User: The target is the asparagine synthetase domain of the probable glutamine-hydrolyzing asparagine synthetase from Dictyostelium discoideum.

Target: AIKEAFEQAVVSRMMSDVPYGVLLSGGLDSSLVASIVSRHAEQRVEDHEKSRAWWPRIHSFCIGLKDAPDLKAARDVADYLQTVHHEYHFTVQEGIDALPDVIKHLETYDVTTIRASTPMYFLSRKIKAMGVKMVLSGEGSDEIFGGYLYFHNAPDANEFHVECCRRIKALHSFDCLRANKSTAAWGVEVRVPFLDQRFLDVAMNIDPSHKVCHDDQGKKRMEKYILRKAFETKEGEKPYLPSSVLWRQK

Starting minibinder: GTRAKKRLAKRLKRELEKVFVFLMMNPDDDDEATNRLFITLVMDYHEVLAAIDEDERRARRRRQ

Structure prediction before any mutation:
Amino acid sequence: AIKEAFEQAVVSRMMSDVPYGVLLSGGLDSSLVASIVSRHAEQRVEDHEKSRAWWPRIHSFCIGLKDAPDLKAARDVADYLQTVHHEYHFTVQEGIDALPDVIKHLETYDVTTIRASTPMYFLSRKIKAMGVKMVLSGEGSDEIFGGYLYFHNAPDANEFHVECCRRIKALHSFDCLRANKSTAAWGVEVRVPFLDQRFLDVAMNIDPSHKVCHDDQGKKRMEKYILRKAFETKEGEKPYLPSSVLWRQK
Amino acid sequence: GTRAKKRLAKRLKRELEKVFVFLMMNPDDDDEATNRLFITLVMDYHEVLAAIDEDERRARRRRQ
Repeated sequence: AIKEAFEQAVVSRMMSDVPYGVLLSGGLDSSLVASIVSRHAEQRVEDHEKSRAWWPRIHSFCIGLKDAPDLKAARDVADYLQTVHHEYHFTVQEGIDALPDVIKHLETYDVTTIRASTPMYFLSRKIKAMGVKMVLSGEGSDEIFGGYLYFHNAPDANEFHVECCRRIKALHSFDCLRANKSTAAWGVEVRVPFLDQRFLDVAMNIDPSHKVCHDDQGKKRMEKYILRKAFETKEGEKPYLPSSVLWRQK
Repeated sequence: GTRAKKRLAKRLKRELEKVFVFLMMNPDDDDEATNRLFITLVMDYHEVLAAIDEDERRARRRRQ
């Protein structure tokens, strides 16, 4: 149910007549979005007559300080999915010089928001300059599935669920604003499939005991286990992501 | 004076650079003390820069 609901959330946010791309950080969430987009774009090409662009070109975008580990992770995913991958850099000086503008635009001093939004401030300019009008983002997953490290400290499944609900409610105040405000400064729309209402209805009605970082025998398991498990592929099917990406510790 | 403010800005910038790099390279690390230090440095550094800029604008107006 999770996989089908999320695929529909992604597909319903794809546009056929507007240039768009995917944000690709090399982590699980953005990689799943990129994988689903690539699969469905491939299906559309097979249903139409050939053109100069036989395969639809899915453009992926990442940015970071030079040599940041996430840049390599994003390249690996882009290579697997065969996206047209755009890797950008900014310097420490550029980042520091931008902070007053980032803070003024975000209207917040929340460091988690500032640290995530500063690279997006630069990336959005690059994306806009290419004529791309919309990007898909992998944001929201950690709030729904308890992907932040501190969720491991939840005393039981009920407390885990309560914290997820708190974080989702707060998304309308900070994390949603982070994604939209950073890119809206440059006129780029951000769509967030994890926050699709139909998907949220499915994901938040999962028994929280299936979301916690341990099974019913008390054995520890990876964060966001149920999401990762939902995207394992059956034998004979093309994997959504390599196992090294799908099961990478955050 | 202005020279003292410029020396302070250099010190603040060096510390801010260290914290900024750490935050950018460790996105999953959410330490409250580090976050508080970051905001303090951002505020202090840019406040000193604004004060330097104001000093220089006043100096230009006096010369005209």

Advisor: All structures and binding effects discussed here are computed predictions, not measurements.

User: How does M24I/I39M/M43V fare?

Advisor: It comes out behind in the prediction, so the start remains the current lead. On the binder's first helix, Ile24 loses the target's Arg115. On the second, Val43 loses target Tyr109, although Met39 adds target Ile114. The shorter, branched side chains may lack methionine's reach.

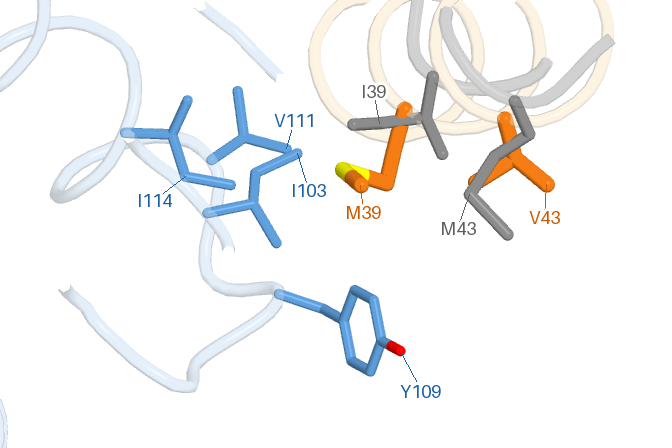
I39M and M43V, with old side chains gray, new ones orange, and target Ile103, Tyr109, Val111 and Ile114 blue. Dashes in these pictures mark polar contacts in a single prediction; the text follows the consensus of the predictions, so the two can differ.

User: What about N35D/I39L?

Advisor: The pair is predicted to be neutral and is not kept. Both second-helix positions still rest against the target's Val111, and Leu39 retains target Tyr109, as might be expected from swaps that preserve size.

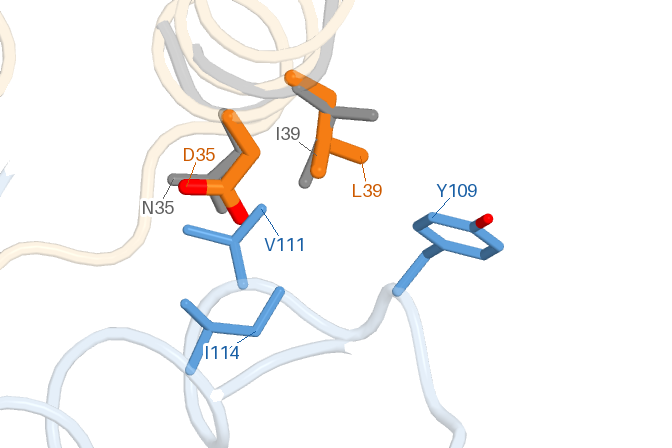
I39L and N35D with target Tyr109, Val111 and Ile114.

User: And L23Q/N26W/D30L?

Advisor: That is a predicted loss. Gln23 gains a hydrogen bond to the target's Arg115, but in the binder's loop, Trp26 gives up a backbone hydrogen bond to that arginine and lies against target Pro69. Leu30 finds no lasting partner. The bulky ring may displace the loop, though its effect is not isolated.

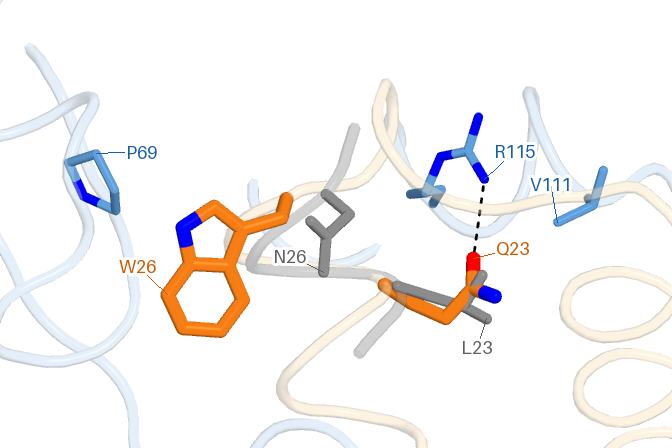
L23Q and N26W with target Pro69, Val111 and Arg115.

User: What does L16Y/N26Q/D28S/D30T do?

Advisor: It is predicted to be strongly deleterious. In the current lead, Leu16 sits against target Ile96, the Asn26 backbone bonds to target Arg115, and Asp28 meets target Lys250. The new design cannot be placed reliably, so there are no new contacts to explain the loss.

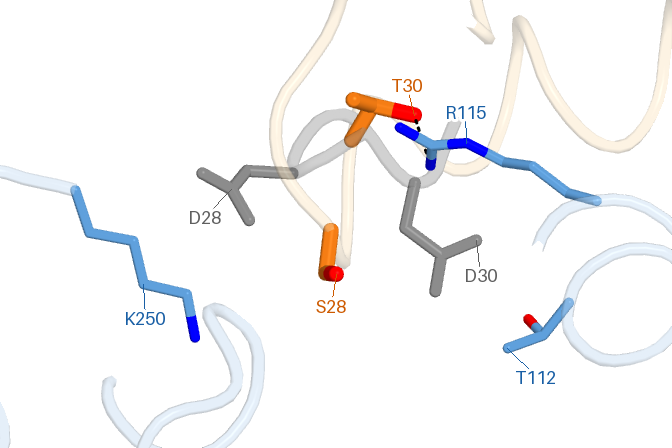
D30T and D28S with target Thr112, Arg115 and Lys250.

User: How about D28V/D29Q in the loop?

Advisor: These changes are predicted to be harmless, and the current lead stays. Val28 only grazes the target's Lys250, while Gln29 keeps the hydrogen bond to target Arg115. That bond uses the binder's backbone, which may be why it survives a new side chain.

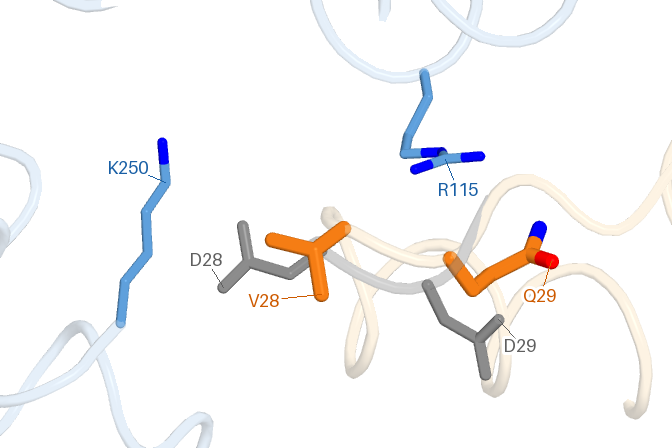
D28V and D29Q with target Arg115 and Lys250.

User: And V21M/D28Y/Y45M?

Advisor: This design probably comes out behind in the prediction. Met21 adds the target's Leu65 and Tyr28 stays on target Lys250, but Met45 hardly reaches target Ile96, which the tyrosine ring covered. Binder Phe20 and Val42 also lose target Leu99, so thinner hydrophobic packing may outweigh the additions.

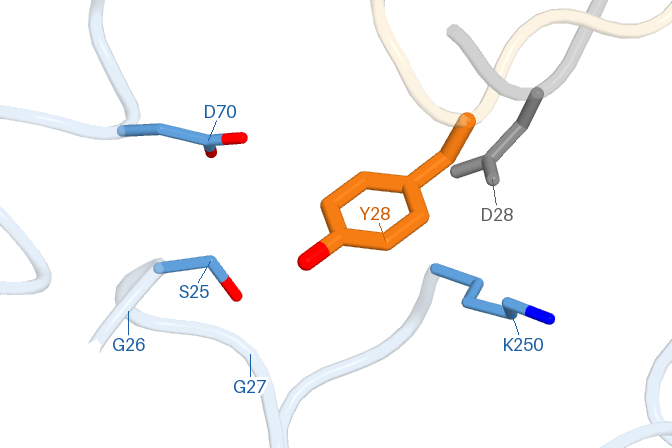
D28Y with target Ser25, Gly26, Gly27, Asp70 and Lys250.

User: What happens with F20Q/D28Q?

Advisor: The predicted loss is large, and no dependable bound arrangement emerges. The binder's Phe20 normally nestles among target Phe90, Val92, Gly95, Ile96, Leu99 and Thr118, a mostly nonpolar pocket ill suited to glutamine's amide. Since position 28 tolerates valine, losing the ring is the likelier cause.

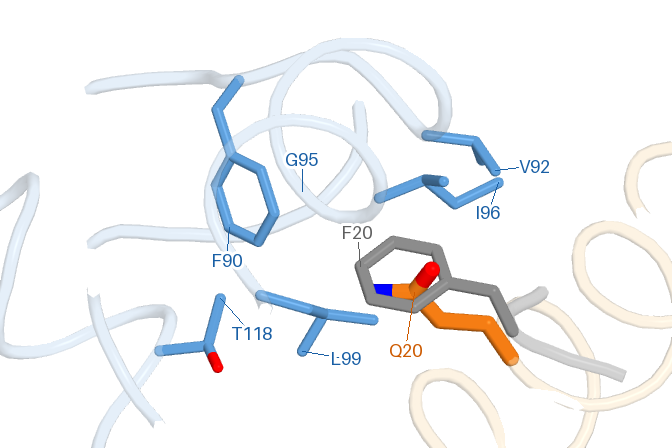
F20Q with target Phe90, Val92, Gly95, Ile96, Leu99 and Thr118.

User: What about D29F/N35D?

Advisor: It comes out ahead in the prediction and becomes the current lead. Phe29 keeps the backbone bond to target Arg115, and Asp35 stays against target Val111, so the contacts do not explain the gain. N35D also appears in a neutral design, which points toward Phe29 without isolating it.

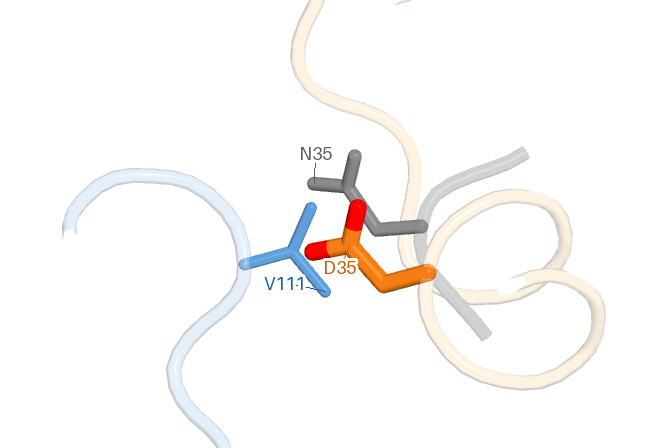
N35D with target Val111.

User: How does E17S/M24Q/F29D/H46F compare?

Advisor: It is predicted to be harmful. Ser17 largely withdraws from the target's Val92 and Ile96. Gln24 bonds to the backbone of target Arg115 but brings a polar group beside target Leu65. Phe46 still meets target Pro100, yet cannot make histidine's hydrogen bond to the backbone of target Ile96. With Phe29 also reverted, the cause is unresolved.

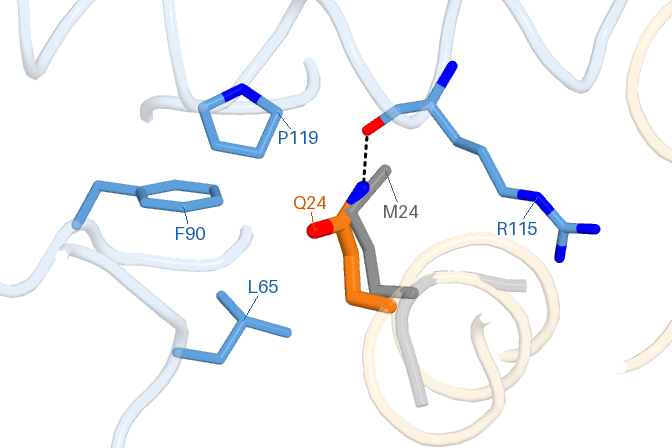
M24Q with target Leu65, Phe90, Arg115 and Pro119.

User: And V21T/M24F/V42M?

Advisor: The prediction is neutral, leaving the current lead in place. Phe24 adds the target's Thr118 and Pro119, and Met42 extends beyond target Leu99 to Ile103 and Tyr109. Thr21, however, loosens its contact with target Val92. Broader contact does not guarantee a predicted gain.

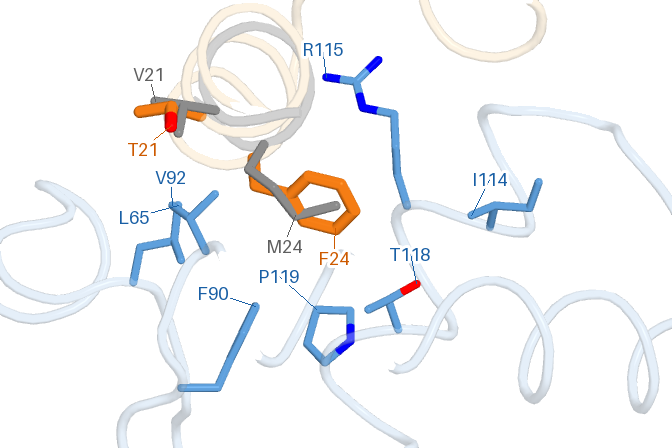
M24F and V21T with target Leu65, Phe90, Val92, Ile114, Arg115, Thr118 and Pro119.

User: What about just V21T/V42M?

Advisor: This pair is predicted to be deleterious. Both residues sit as in the previous design, but binder Leu23 and Asn26 lose their backbone bonds to target Arg115. The two designs differ only at position 24, so phenylalanine is favored over methionine in this setting, perhaps because it steadies the end of the helix.

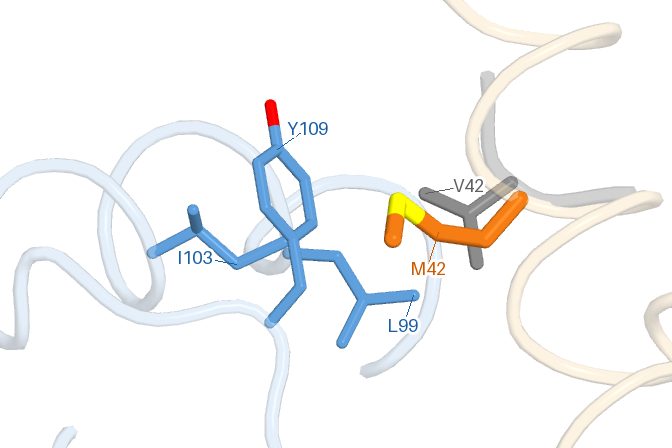
V42M with target Leu99, Ile103 and Tyr109.

User: How does K10R/K13N/M24F/V42M do?

Advisor: A slight predicted gain makes it the current lead. Arg10 has no lasting target contact, and Asn13 preserves lysine's hydrogen bond to target Gln93. Phe24 trades target Leu65 for Thr118 while binder Phe20 picks up that leucine, and Met42 again adds target Ile103 and Tyr109. Fuller nonpolar packing may contribute, but no single change can be credited.

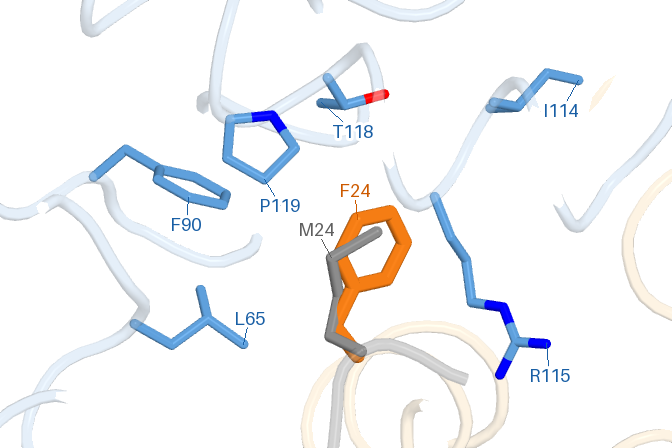
M24F with target Leu65, Phe90, Ile114, Arg115, Thr118 and Pro119.

User: And I39L/D53E?

Advisor: It is predicted to be harmless, but is not carried forward. Leu39 covers the target's Tyr109 and Val111 as isoleucine does, although binder Met42 loses that tyrosine. Neither acid at binder position 53 holds a target contact.

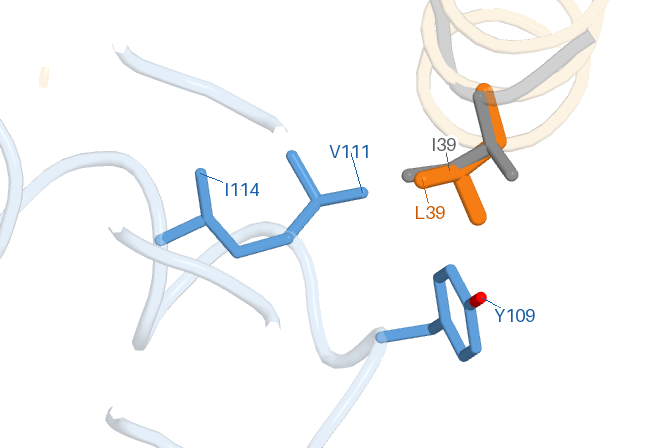
I39L with target Tyr109, Val111 and Ile114.

User: What does F24M/I39L/E56D give?

Advisor: It comes out about level in the prediction, so the current lead stands. Met24 keeps target Arg115 and exchanges target Thr118 for Leu65 and Pro119. Leu39 retains its partners, and Asp56 has no steady one. Phenylalanine's advantage at position 24 therefore seems to depend on the surrounding sequence.

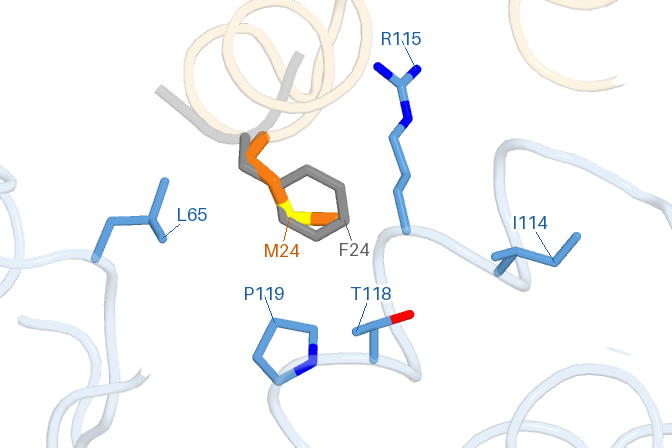
F24M with target Leu65, Ile114, Arg115, Thr118 and Pro119.

User: How about E17S/V21T/D30E?

Advisor: It is predicted to be slightly beneficial and becomes the current lead. Ser17 eases away from the target's Val92 and Ile96, Thr21 only skims target Leu65 and Val92, and Glu30 begins to brush target Thr112 and Arg115. The longer acid might favor the arginine's positive charge, but such faint contacts leave the gain largely unexplained.

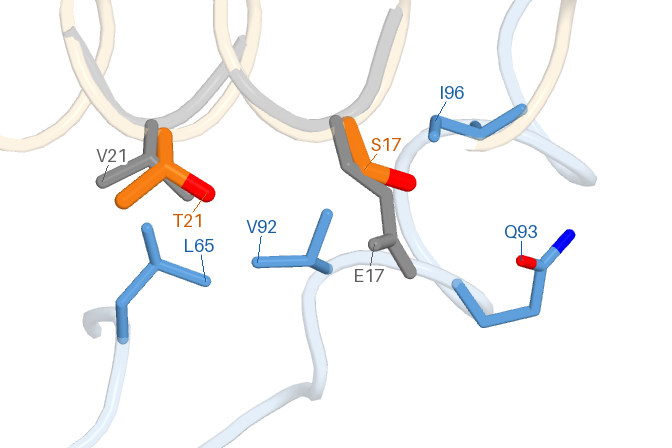
E17S and V21T with target Leu65, Val92, Gln93 and Ile96.

User: And N13K/T21V/M42V?

Advisor: These reversions are predicted to be neutral and are not adopted. Lys13 still bonds to target Gln93, Val21 regains target Val92, and Val42 keeps only target Leu99. Binder Asp28 forms a salt bridge with target Lys250 but also nears the like-charged target Asp142. These effects may offset one another.

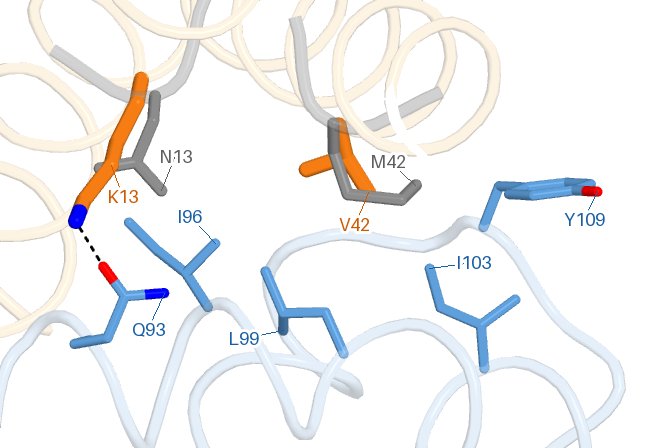
M42V and N13K with target Gln93, Ile96, Leu99, Ile103 and Tyr109.

User: Which design is best overall?

Advisor: The one carrying K10R/K13N/E17S/V21T/M24F/D29F/D30E/N35D/V42M, which comes out far ahead of the start in the prediction and has a confidently modelled interface.

Final sequence: GTRAKKRLARRLNRELSKVFTFLFMNPDFEDEATDRLFITLMMDYHEVLAAIDEDERRARRRRQ

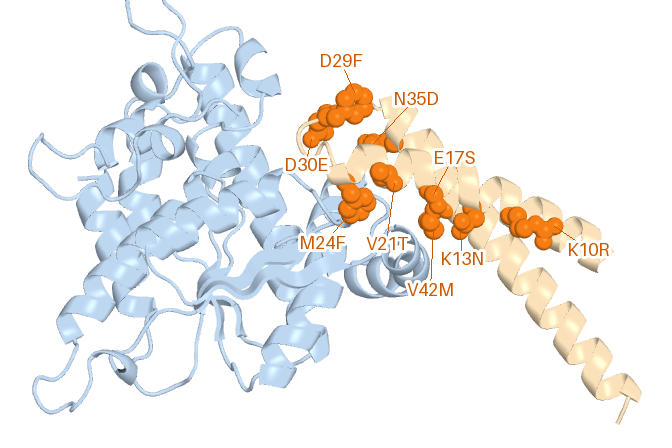
The final complex, with the target pale blue, the binder pale orange and side chains that differ from the start as orange spheres.

User: What does this target want from a binder?

Advisor: The predictions favor a hydrophobic face spanning both helices. On the first, Phe20 fills the pocket around target Phe90, Val92 and Ile96, with Leu16 alongside. Position 24 suits phenylalanine or, in some settings, methionine, against target Leu65 and Arg115. On the second, Phe38, isoleucine or leucine at 39, and methionine or valine at 42 cover the patch around target Leu99, Tyr109 and Val111, while Tyr45 and His46 meet target Ile96.

Favored designs also hydrogen bond to target Gln93 through asparagine or lysine at 13, and to target Arg115 through the binder's backbone at 23, 26 and 29. Phe29 with Asp35 is predicted to be helpful, for reasons the contacts do not reveal.

The predictions argue against glutamine at 20 or 24, short branched residues at 24 and 43, and replacing Asn26 with something larger. Each of these cautions is inferred from designs carrying several changes at once.